The target was the B component of a bacterial pentitol phosphotransferase enzyme II. Its site comprised a helix, the loop and strand that follow it, the C-terminal helix and the N-terminal tail.

Target sequence: MSLNQGKKLSILAVCGMGLGSGVVLKMTIEKVLKELGISAIVNVSDVSSAKSQSADIVVTSPEFASSFSSSKEKLVLIKNYVDANEMKEKLQQALEELQK

Starting nanobody sequence: AVQLQASGGGFVQPGGSLRLSCAASGFTVSNYAMGWFRQAPGKEREFVSYIAAGVSITYYADSVKGRFTISRDNSKNTVYLQMNSLRAEDTATYYCAKLDMTEYDGEVTPTPYWGQGTQVTVSS

All structures and binding outcomes here came from computation, not experiment. Numbering is sequential along each chain rather than by an antibody scheme.

In the starting model, the binder's CDR2 lay against target L36 to S39 and the C-terminal helix. CDR3 paired with the target strand at A40 to V42 and reached target K8, K26 and E30, while the framework met the tail. Each trial edited the running best, initially this design.

Trial 1 made Y59L in CDR2, with E103D and D105M in CDR3. The predicted outcome for binding was a decline. Y59 had rested on target I38, E103 had sat near the like-charged target E30, and D105 had formed a salt bridge with target K26. The variant could not be placed reliably. Losing either the ring or the bridge may have hurt.

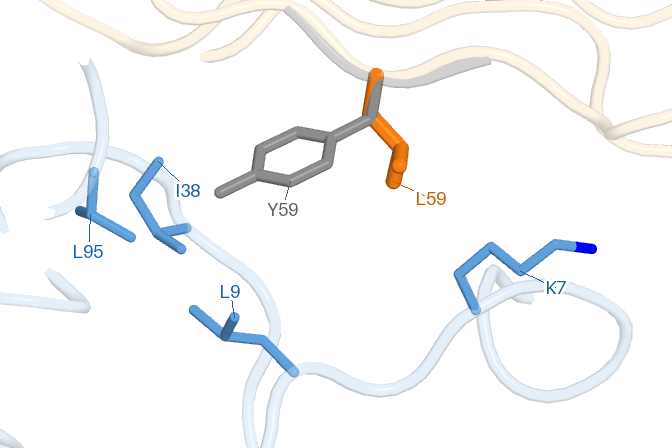
Y59L on the earlier pose near target I38 and L95, with the old side chain gray, the new one orange and target residues blue. Each close-up shows one of several predicted models, with close polar atoms joined by dashes; some don't hold up in repeat predictions, and the text doesn't count them.

With I57N and Y59F in CDR2 and P110L in CDR3, trial 2 was predicted to be a far inferior binder. I57 had touched target I38, Q92, L95 and E96, Y59 had shared I38, and P110 had met target L3. No dependable pose emerged. Polar asparagine might suit that partly hydrophobic patch poorly, but its effect was not isolated.

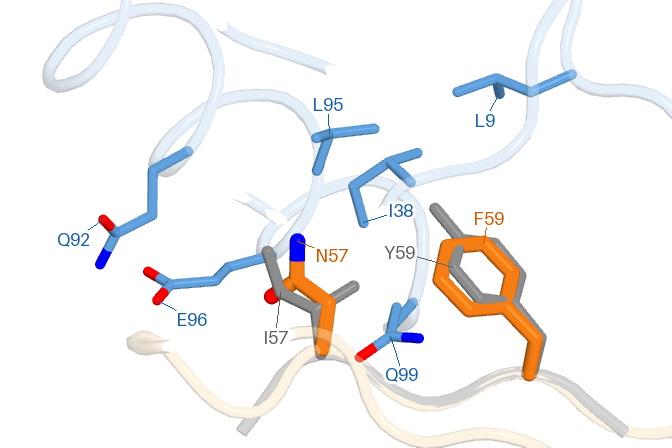
I57N and Y59F on the earlier pose, near target I38, Q92 and L95.

In trial 3, Y59N alone rendered the binder less potent than the running best in the prediction. A small amide replaced the ring that had covered target I38, and the pose became uncertain. The loss of hydrophobic surface was a plausible cause.

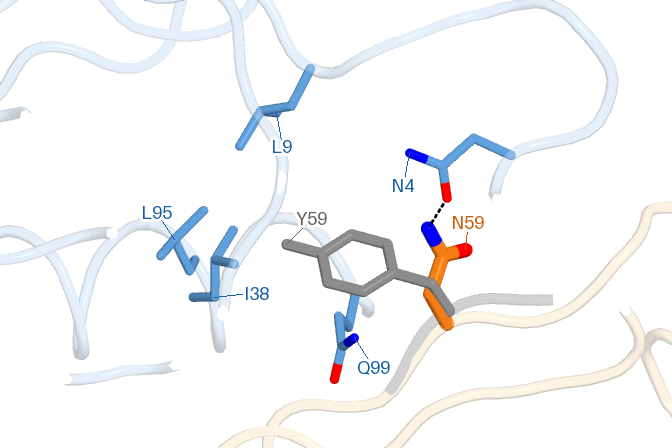
Y59N with target L9, I38 and L95.

Trial 4 changed the same position with Y59A. The computed result was a large decline in binding. Alanine left only a methyl group to offer target I38, and the model settled on no clear placement. Together, the two single edits suggested that this position needed a bulky, largely nonpolar side chain.

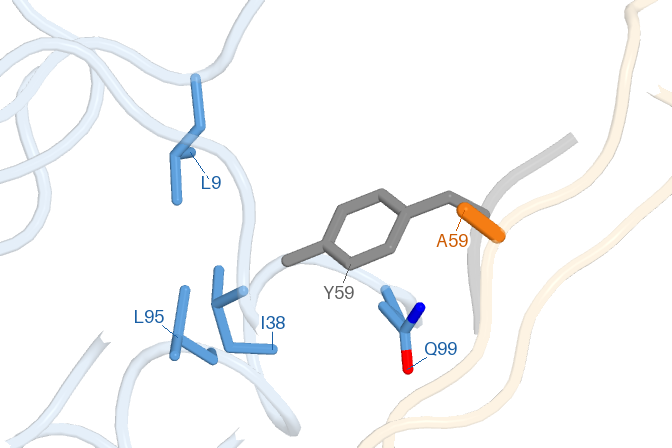
Y59A with target L9, I38 and L95.

With V55N and I57Y in CDR2 and E107V in CDR3, trial 5 gave a roughly equivalent predicted binder, and the start was retained. The pose, however, changed. Position 55 lost target L36 and Q92, and Y57 met target M27 and K31 instead of the C-terminal helix. Position 107 exchanged target K8 and I41 for S61 and Y81. The tie therefore said little about tolerance at the original site.

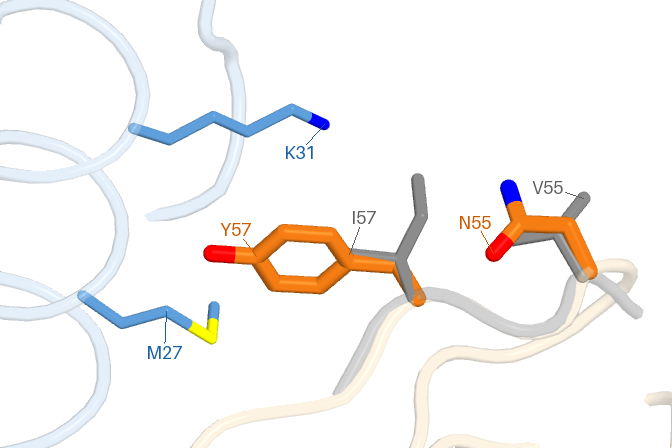
I57Y and V55N with target M27 and K31, the old binder overlaid on the new pose.

In trial 6, the CDR2 edits Y50L, A53W and V55L lowered the expected binding strength. Y50 had touched target L3 and hydrogen-bonded to the backbone of target S39. A53 and V55 had lain against target L36, with A53 also bonding backbone to backbone. Tryptophan may have crowded that close approach, though no trustworthy pose was available to show it.

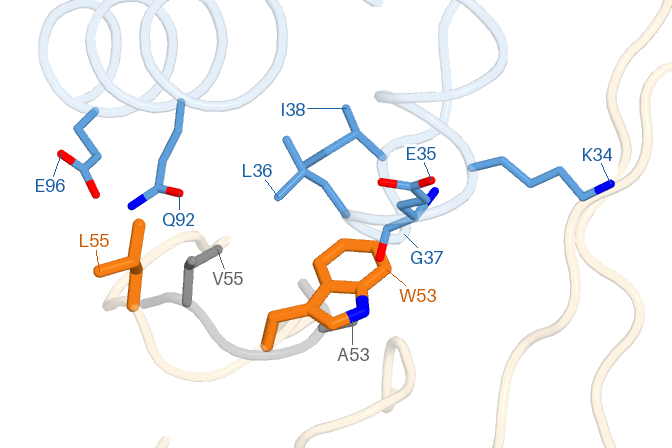
A53W and V55L on the earlier pose, near target L36 and Q92.

Trial 7 made one edit in CDR3, E107W. Predicted binding declined. The glutamate had formed a salt bridge with target K8 and leaned on target I41, whereas the variant had no well-defined placement. Added bulk apparently could not substitute for the charge pair.

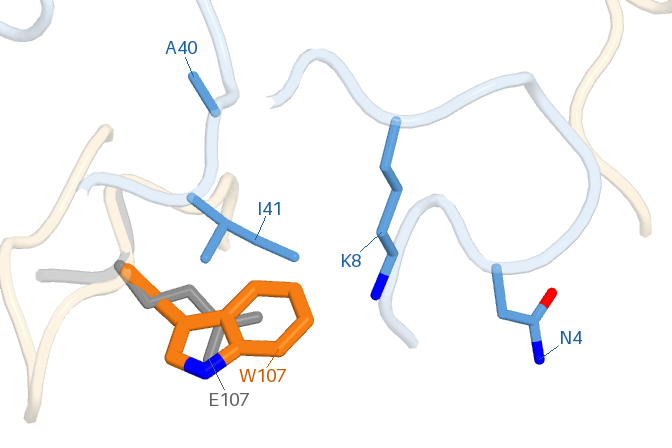
E107W with target K8 and I41.

With Y50H and Y59F in CDR2 and P110M in CDR3, trial 8 proved a superior binder in the model and became the running best. The shorter H50 hydrogen-bonded to the target backbone at G37 instead of S39, and F59 kept a ring on target I38. M110 lay against target Q5 and S39, where proline had met L3. Elsewhere, binder F47 gained a backbone hydrogen bond with target N4, while binder V55 and E107 lost some packing. This trial alone could not divide the credit.

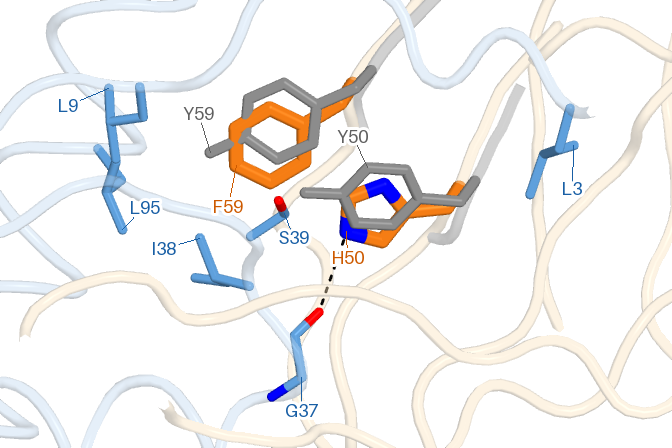
Y50H and Y59F with target G37, I38 and S39.

In trial 9, T58R in CDR2 with G106M and V108W in CDR3 left the binder computationally less potent. R58 kept the backbone hydrogen bond to target Q99. M106, however, lost glycine's bonds to target E30 and V42. W108 touched target E30 and K34 without valine's bonds to S39 and A40, and the bridge from binder D105 to target K26 disappeared. The larger side chains probably pried CDR3 off the strand.

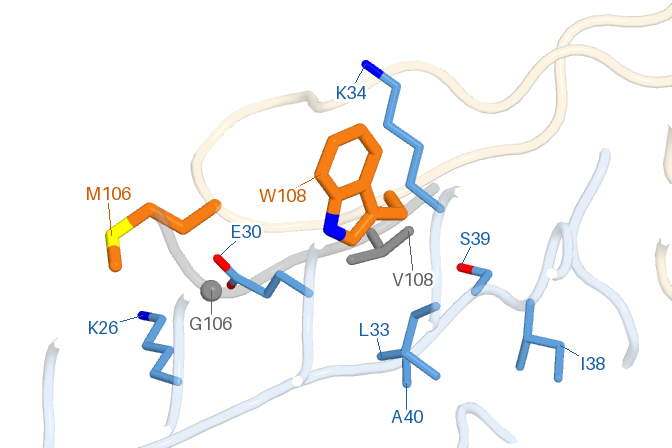
V108W and G106M with target E30, K34 and A40.

Trial 10 combined A33S in CDR1, the reversion H50Y and E103K. The outcome was a steep decline in predicted binding. A33 and H50 had both contacted target G37, and E103 had lain against target E30 and K34. Lysine might have been repelled by K34, but with no reliable pose the cause remained open.

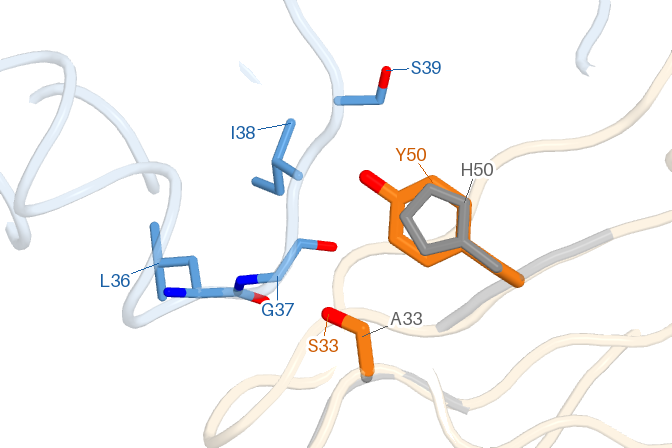
H50Y and A33S on the earlier pose, near target G37 and S39.

With I57W, T58N and F59I installed in CDR2, trial 11 was modelled as an inferior binder. Isoleucine 57 had touched target Q92, L95 and E96, while tryptophan spread over L9, I38, L95, L98 and Q99. N58 retained the backbone bond to target Q99, but I59 left target I38 and only grazed Q5. Binder F47 also lost its bond with target N4. Broader contact at one position did not ensure a better interface.

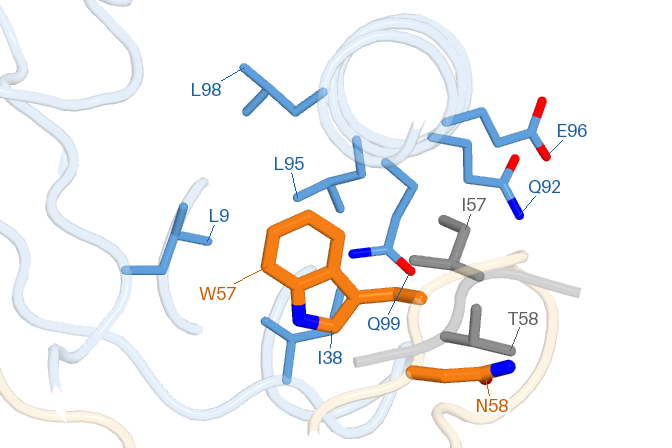
I57W and T58N with target I38, L95 and Q99.

In trial 12, E103T in CDR3 raised predicted potency, and the edit was carried forward. Glutamate had lain against target E30 and K34, and threonine kept the K34 contact. Binder R45 also gained contact with target L3. The likely benefit was the removal of a negative charge beside the target's acidic E30, without adding a positive one beside K34.

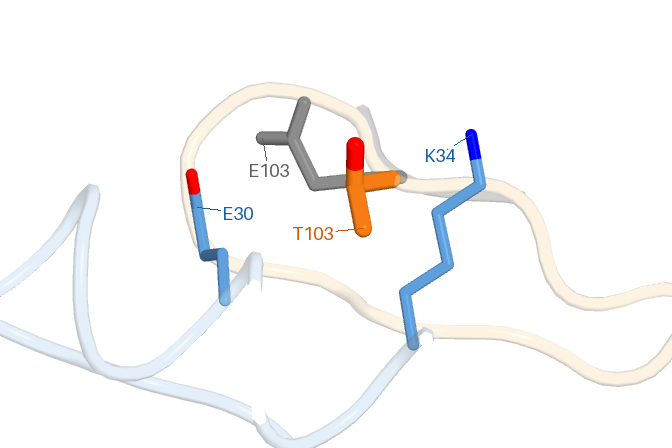
E103T with target E30 and K34.

Trial 13 introduced V55Q and I57K in CDR2 and M110S in CDR3. Computed binding fell sharply. V55 and I57 had rested on the target's C-terminal helix, and M110 had engaged target Q5 and S39. The variant had no credible pose. Each edit replaced a nonpolar side chain with a polar one, so packing may have suffered in both regions.

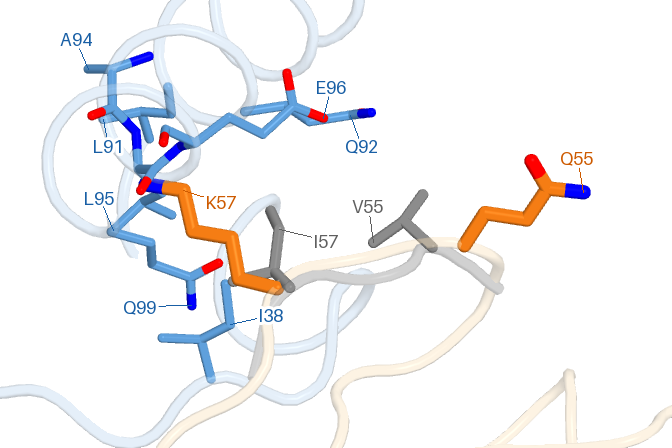
I57K and V55Q on the earlier pose, near target Q92, L95 and E96.

With T58Q in CDR2 and D105K and E107Y in CDR3, trial 14 was expected to be a poorer binder. Position 58 again kept its backbone bond to target Q99. K105 lost the salt bridge with target K26, and Y107 lay against target K8 and I41 without pairing charges. Framework contacts with target N4 also went. The missing salt bridges offered the simplest explanation.

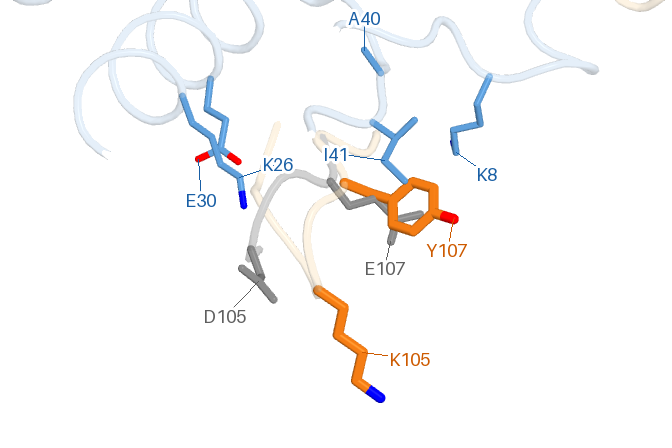
E107Y and D105K with target K8, K26 and I41.

In trial 15, the reversion M110P weakened predicted binding relative to the running best. Methionine had touched target Q5 and S39 and made a backbone hydrogen bond to Q5. Proline, which is shorter and lacks a backbone NH, only brushed S39, and framework contacts with target L3 and N4 were lost. This single edit suggested that M110 had contributed to the gain in trial 8.

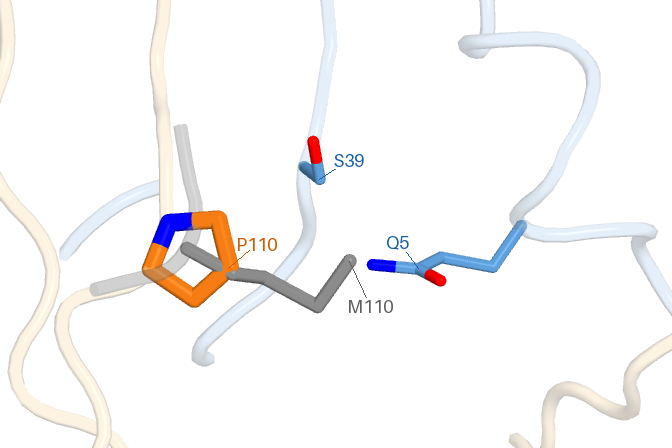
M110P with target Q5 and S39.

Trial 16 made F59Y in CDR2, with V108L and M110E in CDR3. The modelled outcome was a decline. In an altered pose, Y59 touched target I38 and S39 and bonded to the S39 backbone, but neither L108 nor E110 held a stable contact. Valine's fit against target E30 and L33 may have been shape-specific, although the accompanying edits prevented a firm conclusion.

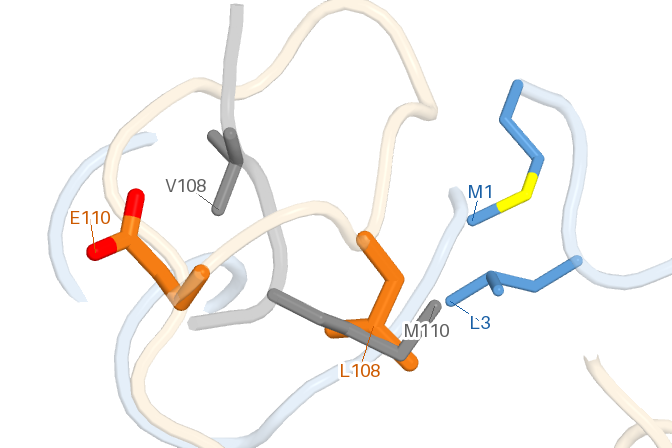
V108L and M110E with target M1 and L3, the old binder overlaid on the new pose.

With S56H in CDR2 and M101Y and T109D in CDR3, trial 17 gave a superior predicted binder, which became the running best. Y101 preserved methionine's contacts with target K34, G37, I38 and S39 and added a hydrogen bond to the G37 backbone. D109 formed a salt bridge with target K8, which threonine had scarcely reached. H56, like serine, only skimmed target Q99. The new polar contacts plausibly outweighed some lost framework packing on the tail, but no edit was tested alone.

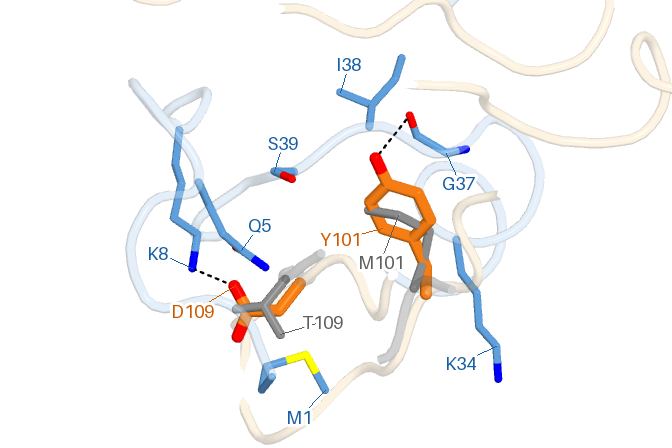
M101Y and T109D with target K8, K34 and G37.

In trial 18, A52V in CDR2 with Y101V and V108W in CDR3 made the binder far less potent by prediction. A52 had lightly touched target L36 to I38, Y101 had covered the loop around target G37, and V108 had met target E30, L33 and A40. No convincing pose remained. Tryptophan at 108 had now appeared in two poorer variants, consistent with limited room there.

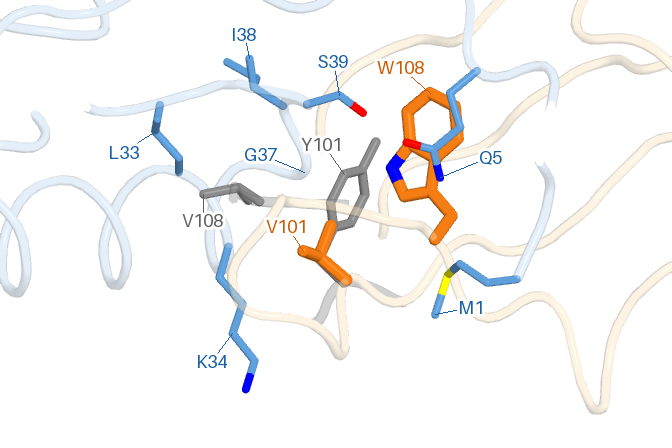
V108W and Y101V on the earlier pose, near target L33, K34 and G37.

Trial 19 brought in F59P in CDR2, with Y101R and T111N in CDR3. The predicted outcome was a large decline. F59 and Y101 had both lain on target I38, whereas T111 had made no lasting contact. The variant's placement was unresolved. Removing both rings probably mattered most, and proline may also have distorted the backbone.

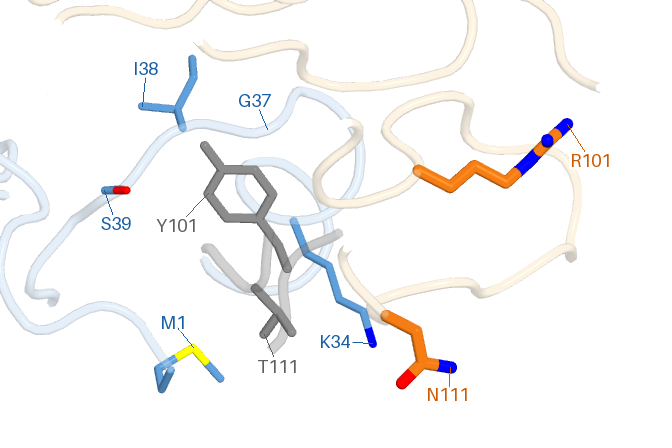
Y101R and T111N on the earlier pose, near target K34, G37 and I38.

The overall best was the design from trial 17, which carried Y50H, S56H, Y59F, M101Y, E103T, T109D and P110M. It was predicted to bind far better than the start, and its interface was modelled with confidence.

Final sequence: AVQLQASGGGFVQPGGSLRLSCAASGFTVSNYAMGWFRQAPGKEREFVSHIAAGVHITFYADSVKGRFTISRDNSKNTVYLQMNSLRAEDTATYYCAKLDYTTYDGEVDMTPYWGQGTQVTVSS

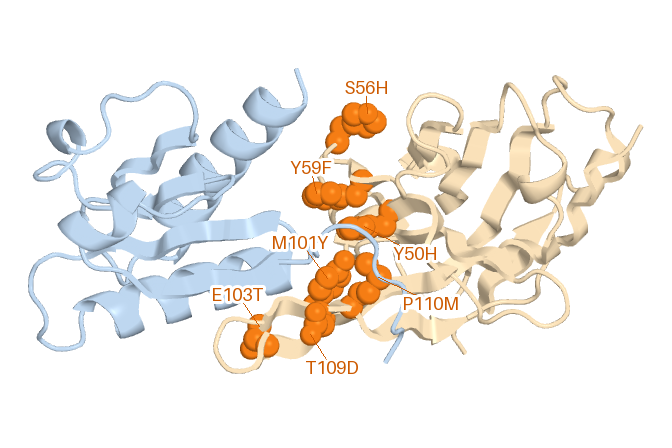
The whole final complex, with the target pale blue, the binder pale orange and side chains that differ from the start as orange spheres.

Taken together, the predictions favored a binder that enclosed the target loop at G37 to S39. Aromatic rings at binder positions 59 and 101 covered target I38, while H50 and Y101 hydrogen-bonded to the backbone of target G37. Nonpolar V55 and I57 suited the target's C-terminal helix, and methionine served better than proline at binder position 110. Binder position 58 bonded through its backbone, using several different side chains.

Along CDR3, the predictions favored glycine at 106 and compact valine at 108 for pairing with the target strand. They also favored acids facing the target's lysines, with D105 opposite K26 and E107 and D109 opposite K8, and neutral threonine at 103 beside target E30. The clearest things to avoid were a small side chain at 59, tryptophan at 107, glutamate at 103 and proline at 110. Combined edits argued more tentatively against bulk at 53, 106 and 108, polar replacements at 55 and 57, and loss of the acid at 105 or the ring at 101.